# Side-chain edits at the interface of an antibody Fv with TusA

A loop cysteine, flanked by an asparagine and a proline, was the most distinctive residue of the site examined on the sulfurtransferase TusA from Alphaproteobacteria. Nearby helices presented both hydrophobic and charged side chains. The binder was an antibody Fv. All structures and binding effects described here were computed, and none was measured.

Target sequence: MSETADIYDLRGLNCPLPVLKAKRRLADMAVGSQLWLETTDPLAVIDIPAFCQDAGHRLVETKAVEGGHRFLIERAG

Starting design: VH: DVQLKQSGSSLVQPSQSLSVTCTVSGFSLTSNPIHWVRQSPGKGLEWLGVIDNQGETYYNAAFISRLSITKDNSKSQVFFKMNSLQARDTAIYYCARILLYSPGEPYLDYWGQGTSVTVSS VL: DIQVTQTPSSLSASLGGKVTITCKTSQDIKKYVAWYQHKPGKGPRLLIHYASTLLPGIPSRFSGSGSGRDYSFSISNLEPEDIATYYCLQHRDLLTFGGGTKLEIK

This is the structural model for those sequences.
């Protein structure tokens, strides 16, 4: 299930857009569903976990990839 | 070379709408968000909103009820529309490519030349 | 919504002197603050991002500092070309400019 989750391409975007876009996308998803975020903003490794904590979403996985990171997030209710 | 060119200045009567076109060159709207900012005598610089690379918009809450930003990627054009203008909306309106943090790259903000808008009192 | 309070609203200072401008925010913005210079007839010019990092080509007499909800911007060794209005910008959540500080040199 998590390996087939959609990838939301946030590459090239800098604060505040990665979190704003993730927030909007996750709000439209079903509780329990999962989304990958792909980012290049070097501060995303701080900002995305903080967003998940503040919003109550679960950060399932963080992967380093070429040029940035991917974050697997599970929408919580 | 990166360039943002805006439609010319206008005189607007109260309660009418403002439309400004920002034509970009030297970069793609499919990779770059475009911001709108105004400068007024009373409030200085105010951020109005942004249209992102995918066409999603985020607006300043004070303007969200009367502001619409759209674009046509194939024409390299961004369209700004604001309704119900009043005297306090007299300002210079800018479109801009703003890169607020981009480590490892020498970068500059790129601003349009500005569109002077006067709302008759 | 993050509120930004910039002080003072205006300054008058002597050539060669130093001025300091502050911005306070209603929430912790984690150093997501930029400082802009704006002169009449020109677009705004970014000087500093991430609270303290100067853009390439900006003289070192410009500086920024701060964390949390409290940020400062200083110009030392003032020159005539520094006559402008200066703005902080928070970009932690949406974007909000401070009210601006008009600098004049006497």
């Amino acid at each position: 299930m998590s390996e087939t989750a959609d990838i939301y391409d946030l590459r090239g975007l800098n604060c505040p857009l990665p979190v704003l876009k993730a927030k909007r996308r996750l709000a439209d998803m079903a509780v329990g569903s999962q989304l990958w975020l792909e980012t290049t903003d070097p501060l995303a490794v701080i900002d995305i976990p903080a967003f998940c904590q503040d919003a109550g979403h679960r950060l399932v996985e963080t992967k380093a990839v070429e040029g940035g990171h991917r974050f697997l997030i599970e929408r919580a209710g | 070379d990166v360039q943002l060119k805006q439609s010319g200045s206008s005189l607007v009567q109260p309660s009418q709408s403002l439309s400004v076109t920002c034509t970009v060159s030297g970069f793609s709207l499919t990779s770059n968000p475009i911001h709108w900012v105004r400068q007024s005598p009373g409030k200085g610089l105010e951020w109005l909103g942004v249209i992102d690379n995918q066409g999603e918009t985020y607006y300043n809450a004070a303007f969200i009820s009367r502001l619409s930003i759209t674009k046509d990627n194939s024409k390299s054009q961004v369209f700004f529309k604001m309704n119900s203008l009043q005297a306090r909306d007299t300002a210079i309106y800018y479109c801009a490519r703003i890169l607020l943090y981009s480590p490892g790259e020498p970068y500059l903000d790129y601003w349009g030349q500005g569109t002077s808008v006067t709302v008759s009192s | 919504d993050i509120q930004v309070t910039q002080t003072p609203s205006s300054l008058s200072a002597s050539l060669g002197g130093k001025v300091t401008i502050t911005c306070k925010t209603s929430q912790d913005i984690k150093k997501y603050v930029a400082w802009y210079q704006h002169k009449p007839g020109k677009g705004p010019r970014l000087l500093i991002h991430y609270a303290s990092t100067l853009l390439p080509g900006i003289p070192s007499r410009f500086s920024g500092s701060g964390s949390g909800r409290d940020y400062s911007f200083s110009i030392s060794n003032l020159e005539p070309e520094d006559i402008a209005t200066y703005y902080c910008l928070q970009h932690r959540d949406l974007l909000t400019f401070g009210g601006g500080t008009k600098l004049e040199i006497k």

Binder residues are marked HC (heavy chain) or LC (light chain), and unmarked residues belong to the target. Numbering runs sequentially along each chain and follows no antibody scheme. Each round was compared with the parent sequence, the best design up to that point.

## Round 1: glutamate in place of HC Tyr58, leucine in place of HC Tyr101

With glutamate in place of HC Tyr58 and leucine in place of HC Tyr101, predicted affinity was far lower, and the pair was discarded. HC Tyr58, in CDR-H2, had rested against Leu17, Leu20, Lys21 and Arg24 of a target helix. HC Tyr101, in CDR-H3, had contacted Pro42 and Leu43 and made a backbone hydrogen bond to Asn14. The variant could not be placed reliably on the target. Losing two broad rings was a plausible cause, but their shares could not be separated.

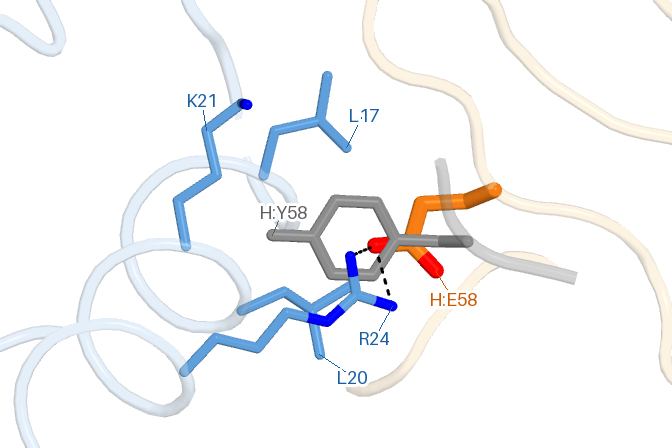
Glutamate in place of HC Tyr58 beside Leu17, Leu20, Lys21 and Arg24, with the old side chain gray, the new one orange and target residues blue. Dashes in these pictures mark polar contacts in a single prediction; only those that persist from model to model count as bonds in the text.

## Round 2: arginine in place of HC Gln54, tryptophan in place of LC Leu94

Arginine in place of HC Gln54, together with tryptophan in place of LC Leu94, was predicted to impair binding severely and was rejected. The CDR-H2 glutamine had hydrogen-bonded to Lys21 and the Asp9 backbone, while the CDR-L3 leucine lay against Leu20. No dependable binding geometry emerged. Charge repulsion near Lys21, crowding near Leu20, or both may have been responsible.

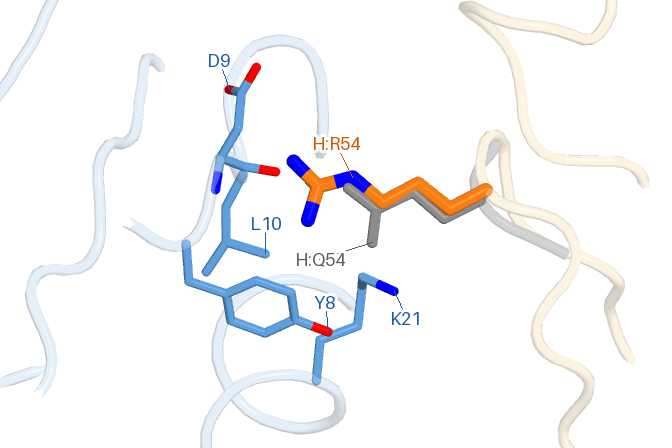
Arginine in place of HC Gln54, overlaid on the parent pose, with Tyr8, Asp9, Leu10 and Lys21.

## Round 3: phenylalanine in place of HC Tyr58, isoleucine in place of LC Leu94

Phenylalanine in place of HC Tyr58 and isoleucine in place of LC Leu94 were together expected to enhance affinity, and both entered the parent sequence. Each kept its predecessor's partners: the ring lay on Leu17, Leu20, Lys21 and Arg24, and the isoleucine on Leu20. HC Glu56 additionally packed against Arg24 and formed a salt bridge with it. A subtly better fit along this helix was possible, although neither edit could be credited alone.

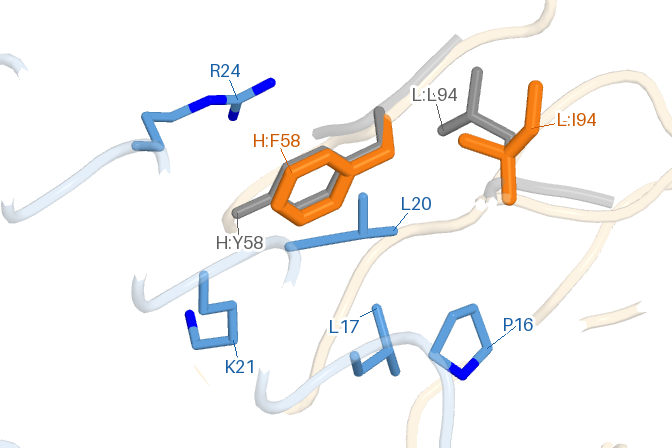
Phenylalanine in place of HC Tyr58 and isoleucine in place of LC Leu94, with Pro16, Leu17, Leu20, Lys21 and Arg24.

## Round 4: tyrosine in place of HC Leu99

Tyrosine in place of HC Leu99 was inferior by the score and was not kept. The larger CDR-H3 side chain packed against Asn14, which leucine had only grazed, and LC Arg92 gained a salt bridge to Asp54. However, HC Pro33 left Leu13, and the hydrogen bonds from HC Gln54 to Asp9 and HC Glu56 to Tyr8 disappeared. The ring may have gained its contact by displacing other parts of the heavy chain.

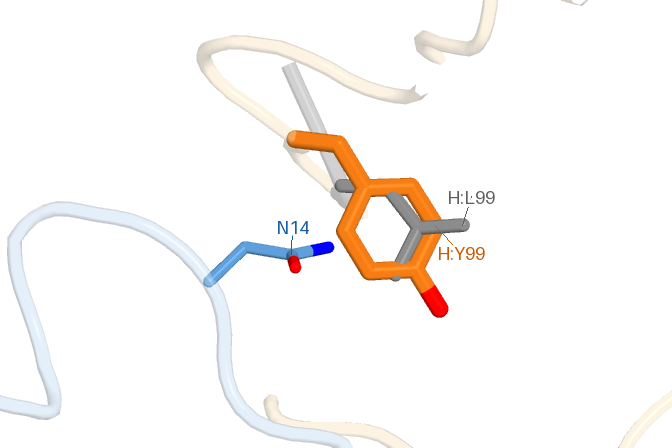
Tyrosine in place of HC Leu99, next to Asn14.

## Round 5: lysine in place of LC Arg92

Lysine in place of LC Arg92 left predicted affinity about the same, so arginine stayed. The CDR-L3 salt bridge to Asp47 was lost, and lysine made only glancing contact with Pro16 and Asp54. That particular bridge therefore appeared dispensable, at least while the positive charge remained.

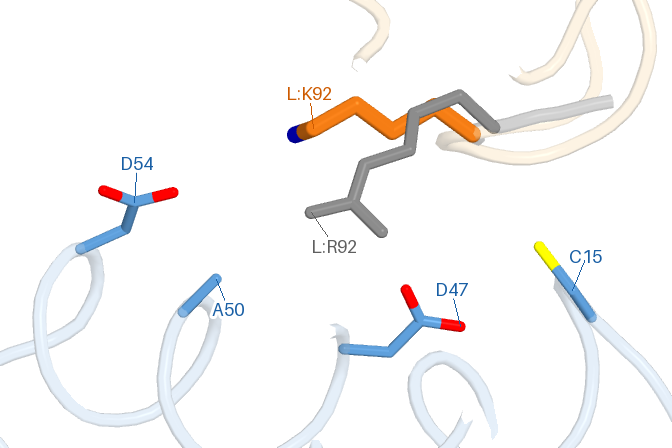
Lysine in place of LC Arg92, with Cys15, Asp47, Ala50 and Asp54.

## Round 6: tryptophan in place of HC Glu56, glutamate in place of HC Thr57

Tryptophan in place of HC Glu56, combined with glutamate in place of HC Thr57, was expected to reduce affinity greatly, and neither was retained. Tryptophan still lay against Arg24 but gave up the salt bridges to Lys21 and Arg24 and the hydrogen bond to Tyr8. HC Gln54 also lost its bond to Asp9. HC Glu57 kept the backbone hydrogen bond to Arg24 without forming a salt bridge, suggesting that an acid moved one position along could not serve the same basic patch.

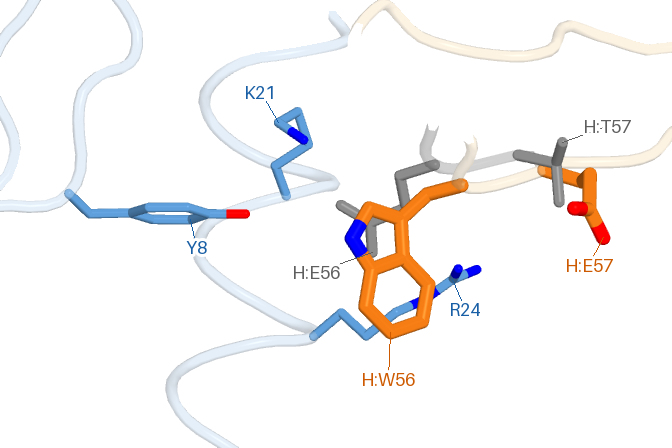
Tryptophan in place of HC Glu56 and glutamate in place of HC Thr57, with Tyr8, Lys21 and Arg24.

## Round 7: leucine in place of HC Phe58

Predicted affinity was much lower with leucine in place of HC Phe58, and phenylalanine was kept. The ring had spanned Leu17, Leu20, Lys21 and Arg24, whereas the leucine variant yielded no trustworthy pose. This single edit suggested that hydrophobicity was not enough here. A flat ring probably covered the two leucines and the aliphatic stems of the basic residues better than a small, branched side chain could.

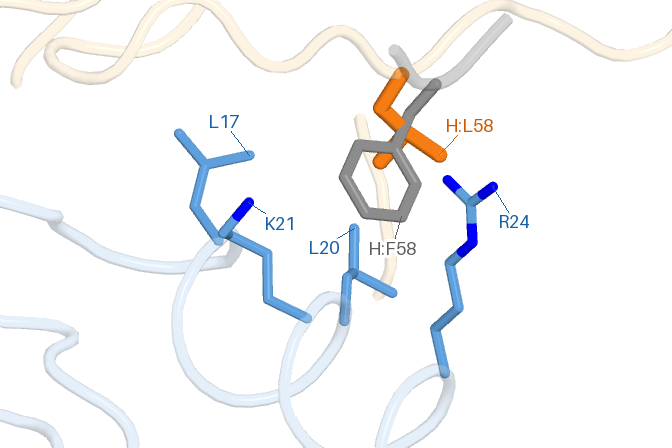
Leucine in place of HC Phe58, with Leu17, Leu20, Lys21 and Arg24.

## Round 8: isoleucine in place of HC Thr57, isoleucine in place of LC Leu95

Isoleucine in place of both HC Thr57 and LC Leu95 was predicted to impair binding, and the parent sequence stood. Both local contacts survived: the backbone hydrogen bond to Arg24 and the CDR-L3 packing on Pro16. Elsewhere, HC Gln54 lost its bonds to Asp9 and Lys21, and LC Tyr32 left Cys15. New contacts from HC Leu100 to Cys15, LC Tyr50 to Ile46 and LC Arg92 to Asp54 apparently did not compensate. The shift could not be traced to either edit.

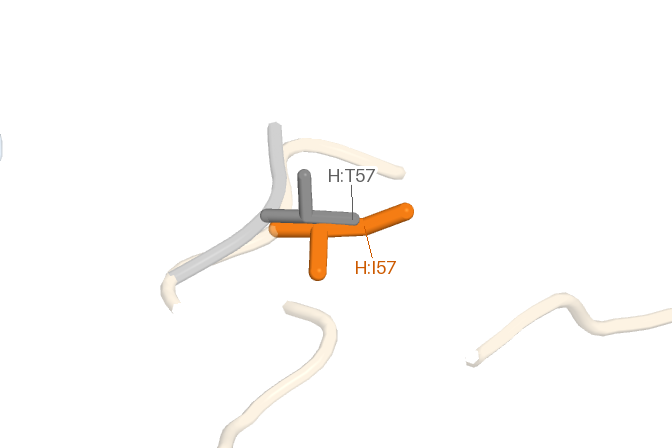
Isoleucine in place of HC Thr57, with no target residue near enough to be drawn.

## Round 9: tyrosine in place of LC Arg92

Tyrosine in place of LC Arg92 lowered predicted affinity and was set aside. The Asp47 salt bridge gave way to marginal contact with Lys23 and Asp54. LC Tyr32 withdrew from Cys15 and Leu43, and HC Gln54 lost its bond to Lys21, although some packing was gained on Leu17, Cys15 and Asp54. Because lysine had lost the same bridge without penalty, the missing positive charge or the ring's bulk was the likelier cause.

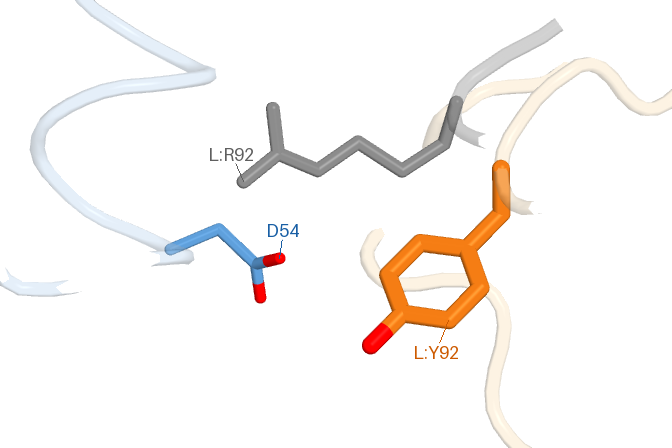
Tyrosine in place of LC Arg92 near Asp54, with the old binder overlaid on the new pose.

## Round 10: methionine in place of LC Ile94

Methionine in place of LC Ile94 was comparable by the score and was not adopted. It packed on Leu20, as isoleucine had. This spot seemed to accept a medium-sized hydrophobic side chain, whether branched or straight.

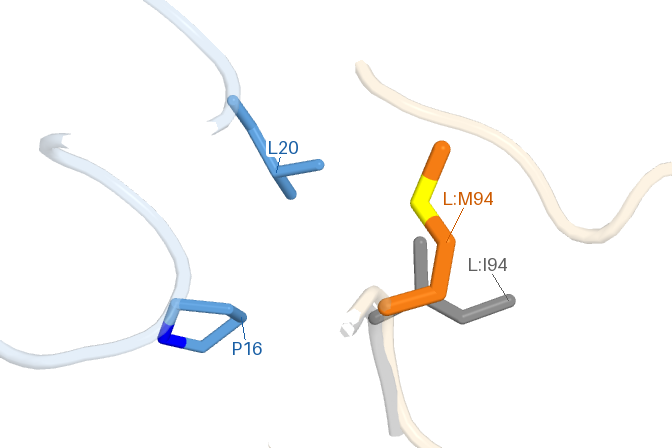
Methionine in place of LC Ile94, with Pro16 and Leu20.

## Round 11: methionine in place of LC Tyr32

Methionine in place of LC Tyr32 was predicted to improve binding and joined the parent sequence. This CDR-L1 position lost its hydrogen bond to Asp47, kept its packing on Cys15, Leu43 and Asp47, and now reached Ile46, as did LC Lys30. LC Arg92 switched from Asp47 to Asp54. A flexible, nonpolar chain may have fitted this largely hydrophobic patch better than a rigid ring. The gain came despite the loss of the bonds from HC Gln54 to Asp9 and HC Glu56 to Tyr8, implying that neither was essential.

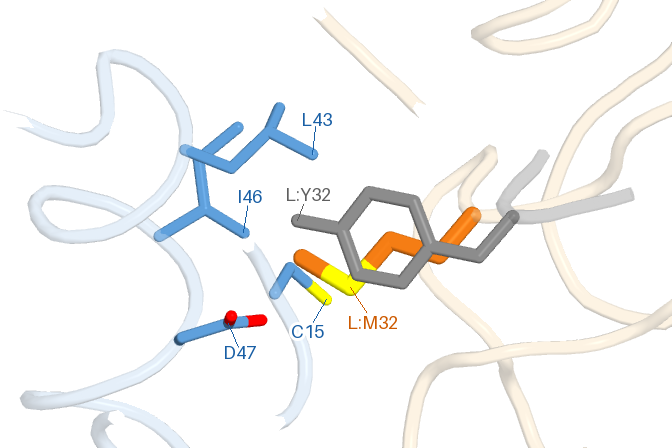
Methionine in place of LC Tyr32, with Cys15, Leu43, Ile46 and Asp47.

## Round 12: glycine in place of LC Tyr50

Glycine in place of LC Tyr50 was expected to reduce affinity and was dropped. The CDR-L2 tyrosine had covered Leu43, while glycine, having no side chain, made no consistent contact with the target. Uncovering this hydrophobic surface was the simplest explanation.

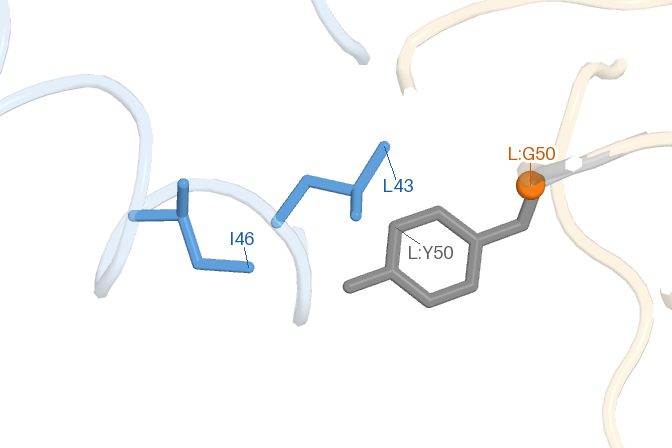
Glycine in place of LC Tyr50, with Leu43 and Ile46.

## Round 13: arginine in place of HC Asp52, histidine in place of LC Tyr50

A variant with arginine in place of HC Asp52 and histidine in place of LC Tyr50 was far inferior by the score and was abandoned. The CDR-H2 aspartate had packed against Lys21 and formed a salt bridge with it, and the tyrosine had lain on Leu43. The variant's position on the target was uncertain. Reversing the charge opposite Lys21 was a likely liability, but the smaller, more polar histidine may also have contributed.

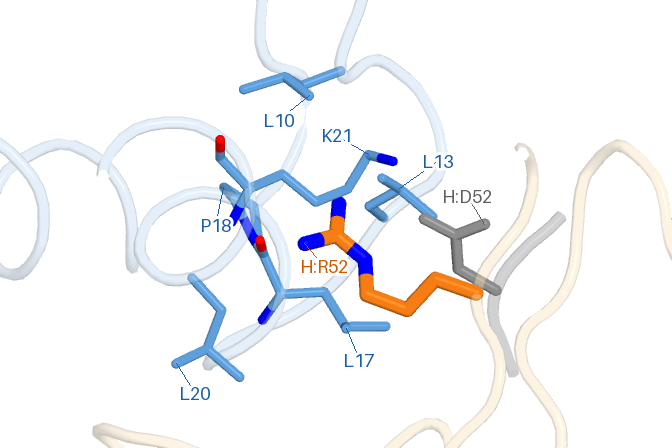
Arginine in place of HC Asp52, overlaid on the parent pose, with Leu13, Leu17, Leu20 and Lys21 among the residues drawn.

## Round 14: tyrosine in place of HC Leu100

With tyrosine in place of HC Leu100, predicted affinity was higher, and the edit was carried forward. Its own contacts did not explain this: leucine had brushed Cys15 and Pro16, and tyrosine merely brushed Asn14. Elsewhere, HC Tyr107 gained a hydrogen bond to Asp41 and packing on Leu43, and HC Val50 met Leu17. HC Tyr101 and LC Met32 left Leu43, and HC Pro103 left Pro42. The benefit may have come indirectly, through a repositioned CDR-H3.

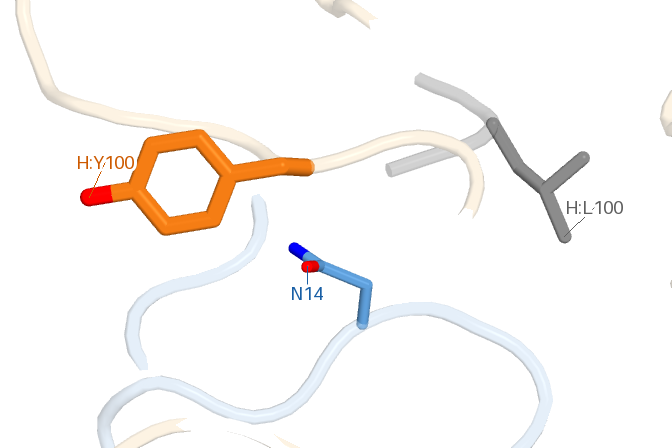
Tyrosine in place of HC Leu100 near Asn14, with the old binder overlaid on the new pose.

## Round 15: phenylalanine in place of LC Asp93

Phenylalanine in place of LC Asp93 had little effect on predicted affinity, and aspartate remained. The CDR-L3 salt bridge to Lys23 was exchanged for slight contact with Asp54. LC Arg92 regained its bridge to Asp47, while LC Met32 and LC His91 stopped packing on Cys15. Either these changes offset one another or the Lys23 bridge contributed little.

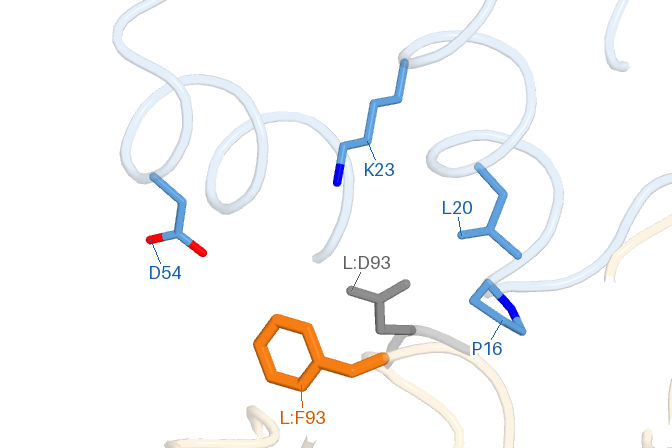
Phenylalanine in place of LC Asp93, with Pro16, Leu20, Lys23 and Asp54.

## Round 16: methionine in place of HC Tyr107

Methionine in place of HC Tyr107 was predicted to leave binding essentially unchanged and was not taken up. The CDR-H3 tyrosine's hydrogen bond to Asp41 and its packing on Asp41 and Leu43 vanished without replacement, and HC Val50 left Leu17. These contacts were thus unlikely to have been the main source of the gain in round 14.

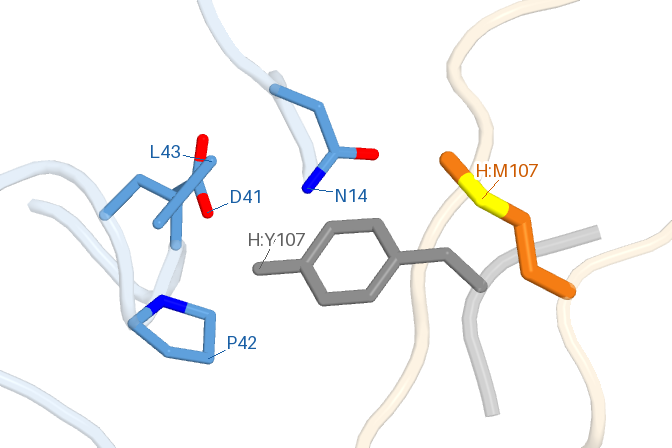
Methionine in place of HC Tyr107, with Asn14, Asp41, Pro42 and Leu43.

## Round 17: tryptophan in place of HC Phe58

Tryptophan in place of HC Phe58 was about equal by the score, so the parent sequence was retained. The larger ring covered the same Leu17, Leu20, Lys21 and Arg24. The position appeared to need an aromatic face but to gain nothing from extra area.

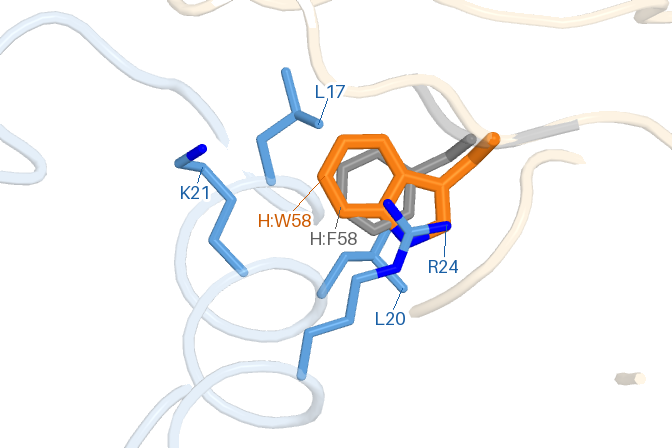
Tryptophan in place of HC Phe58, with Leu17, Leu20, Lys21 and Arg24.

## The resulting design and the preferences of the site

The best design was the parent sequence established in round 14, carrying HC Phe58, HC Tyr100, LC Met32 and LC Ile94. Its predicted affinity was far higher than that of the starting design, and its interface was modelled with confidence.

Final design: VH: DVQLKQSGSSLVQPSQSLSVTCTVSGFSLTSNPIHWVRQSPGKGLEWLGVIDNQGETFYNAAFISRLSITKDNSKSQVFFKMNSLQARDTAIYYCARILYYSPGEPYLDYWGQGTSVTVSS VL: DIQVTQTPSSLSASLGGKVTITCKTSQDIKKMVAWYQHKPGKGPRLLIHYASTLLPGIPSRFSGSGSGRDYSFSISNLEPEDIATYYCLQHRDILTFGGGTKLEIK

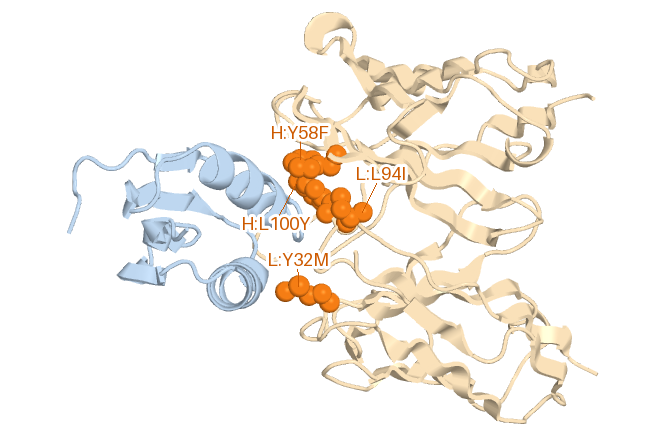
The whole final complex, with the target pale blue, the binder pale orange and side chains that differ from the start as orange spheres.

The predictions favored an aromatic ring at HC position 58, lying across Leu17, Leu20, Lys21 and Arg24. The best designs flanked it with HC Asp52 and HC Glu56 opposite the basic residues, and with isoleucine or methionine at LC position 94 on Leu20. Around the cysteine loop, HC Tyr101 bonded to Asn14, LC His91 bonded to the Cys15 backbone and LC Leu95 covered Pro16, although none was tested alone.

On the Leu43 and Ile46 side, the predictions favored methionine at LC position 32 and the ring of LC Tyr50, with a basic residue at LC position 92 near Asp47 and Asp54. They also preferred tyrosine at HC position 100, for reasons that remained unclear. LC Asp93 and HC Tyr107 appeared replaceable.

The predictions argued against leucine at HC position 58, glycine at LC position 50, and tyrosine at HC position 99 or LC position 92. Paired edits suggested, less conclusively, avoiding positive charge opposite Lys21 and the removal of the acids that faced Lys21 and Arg24.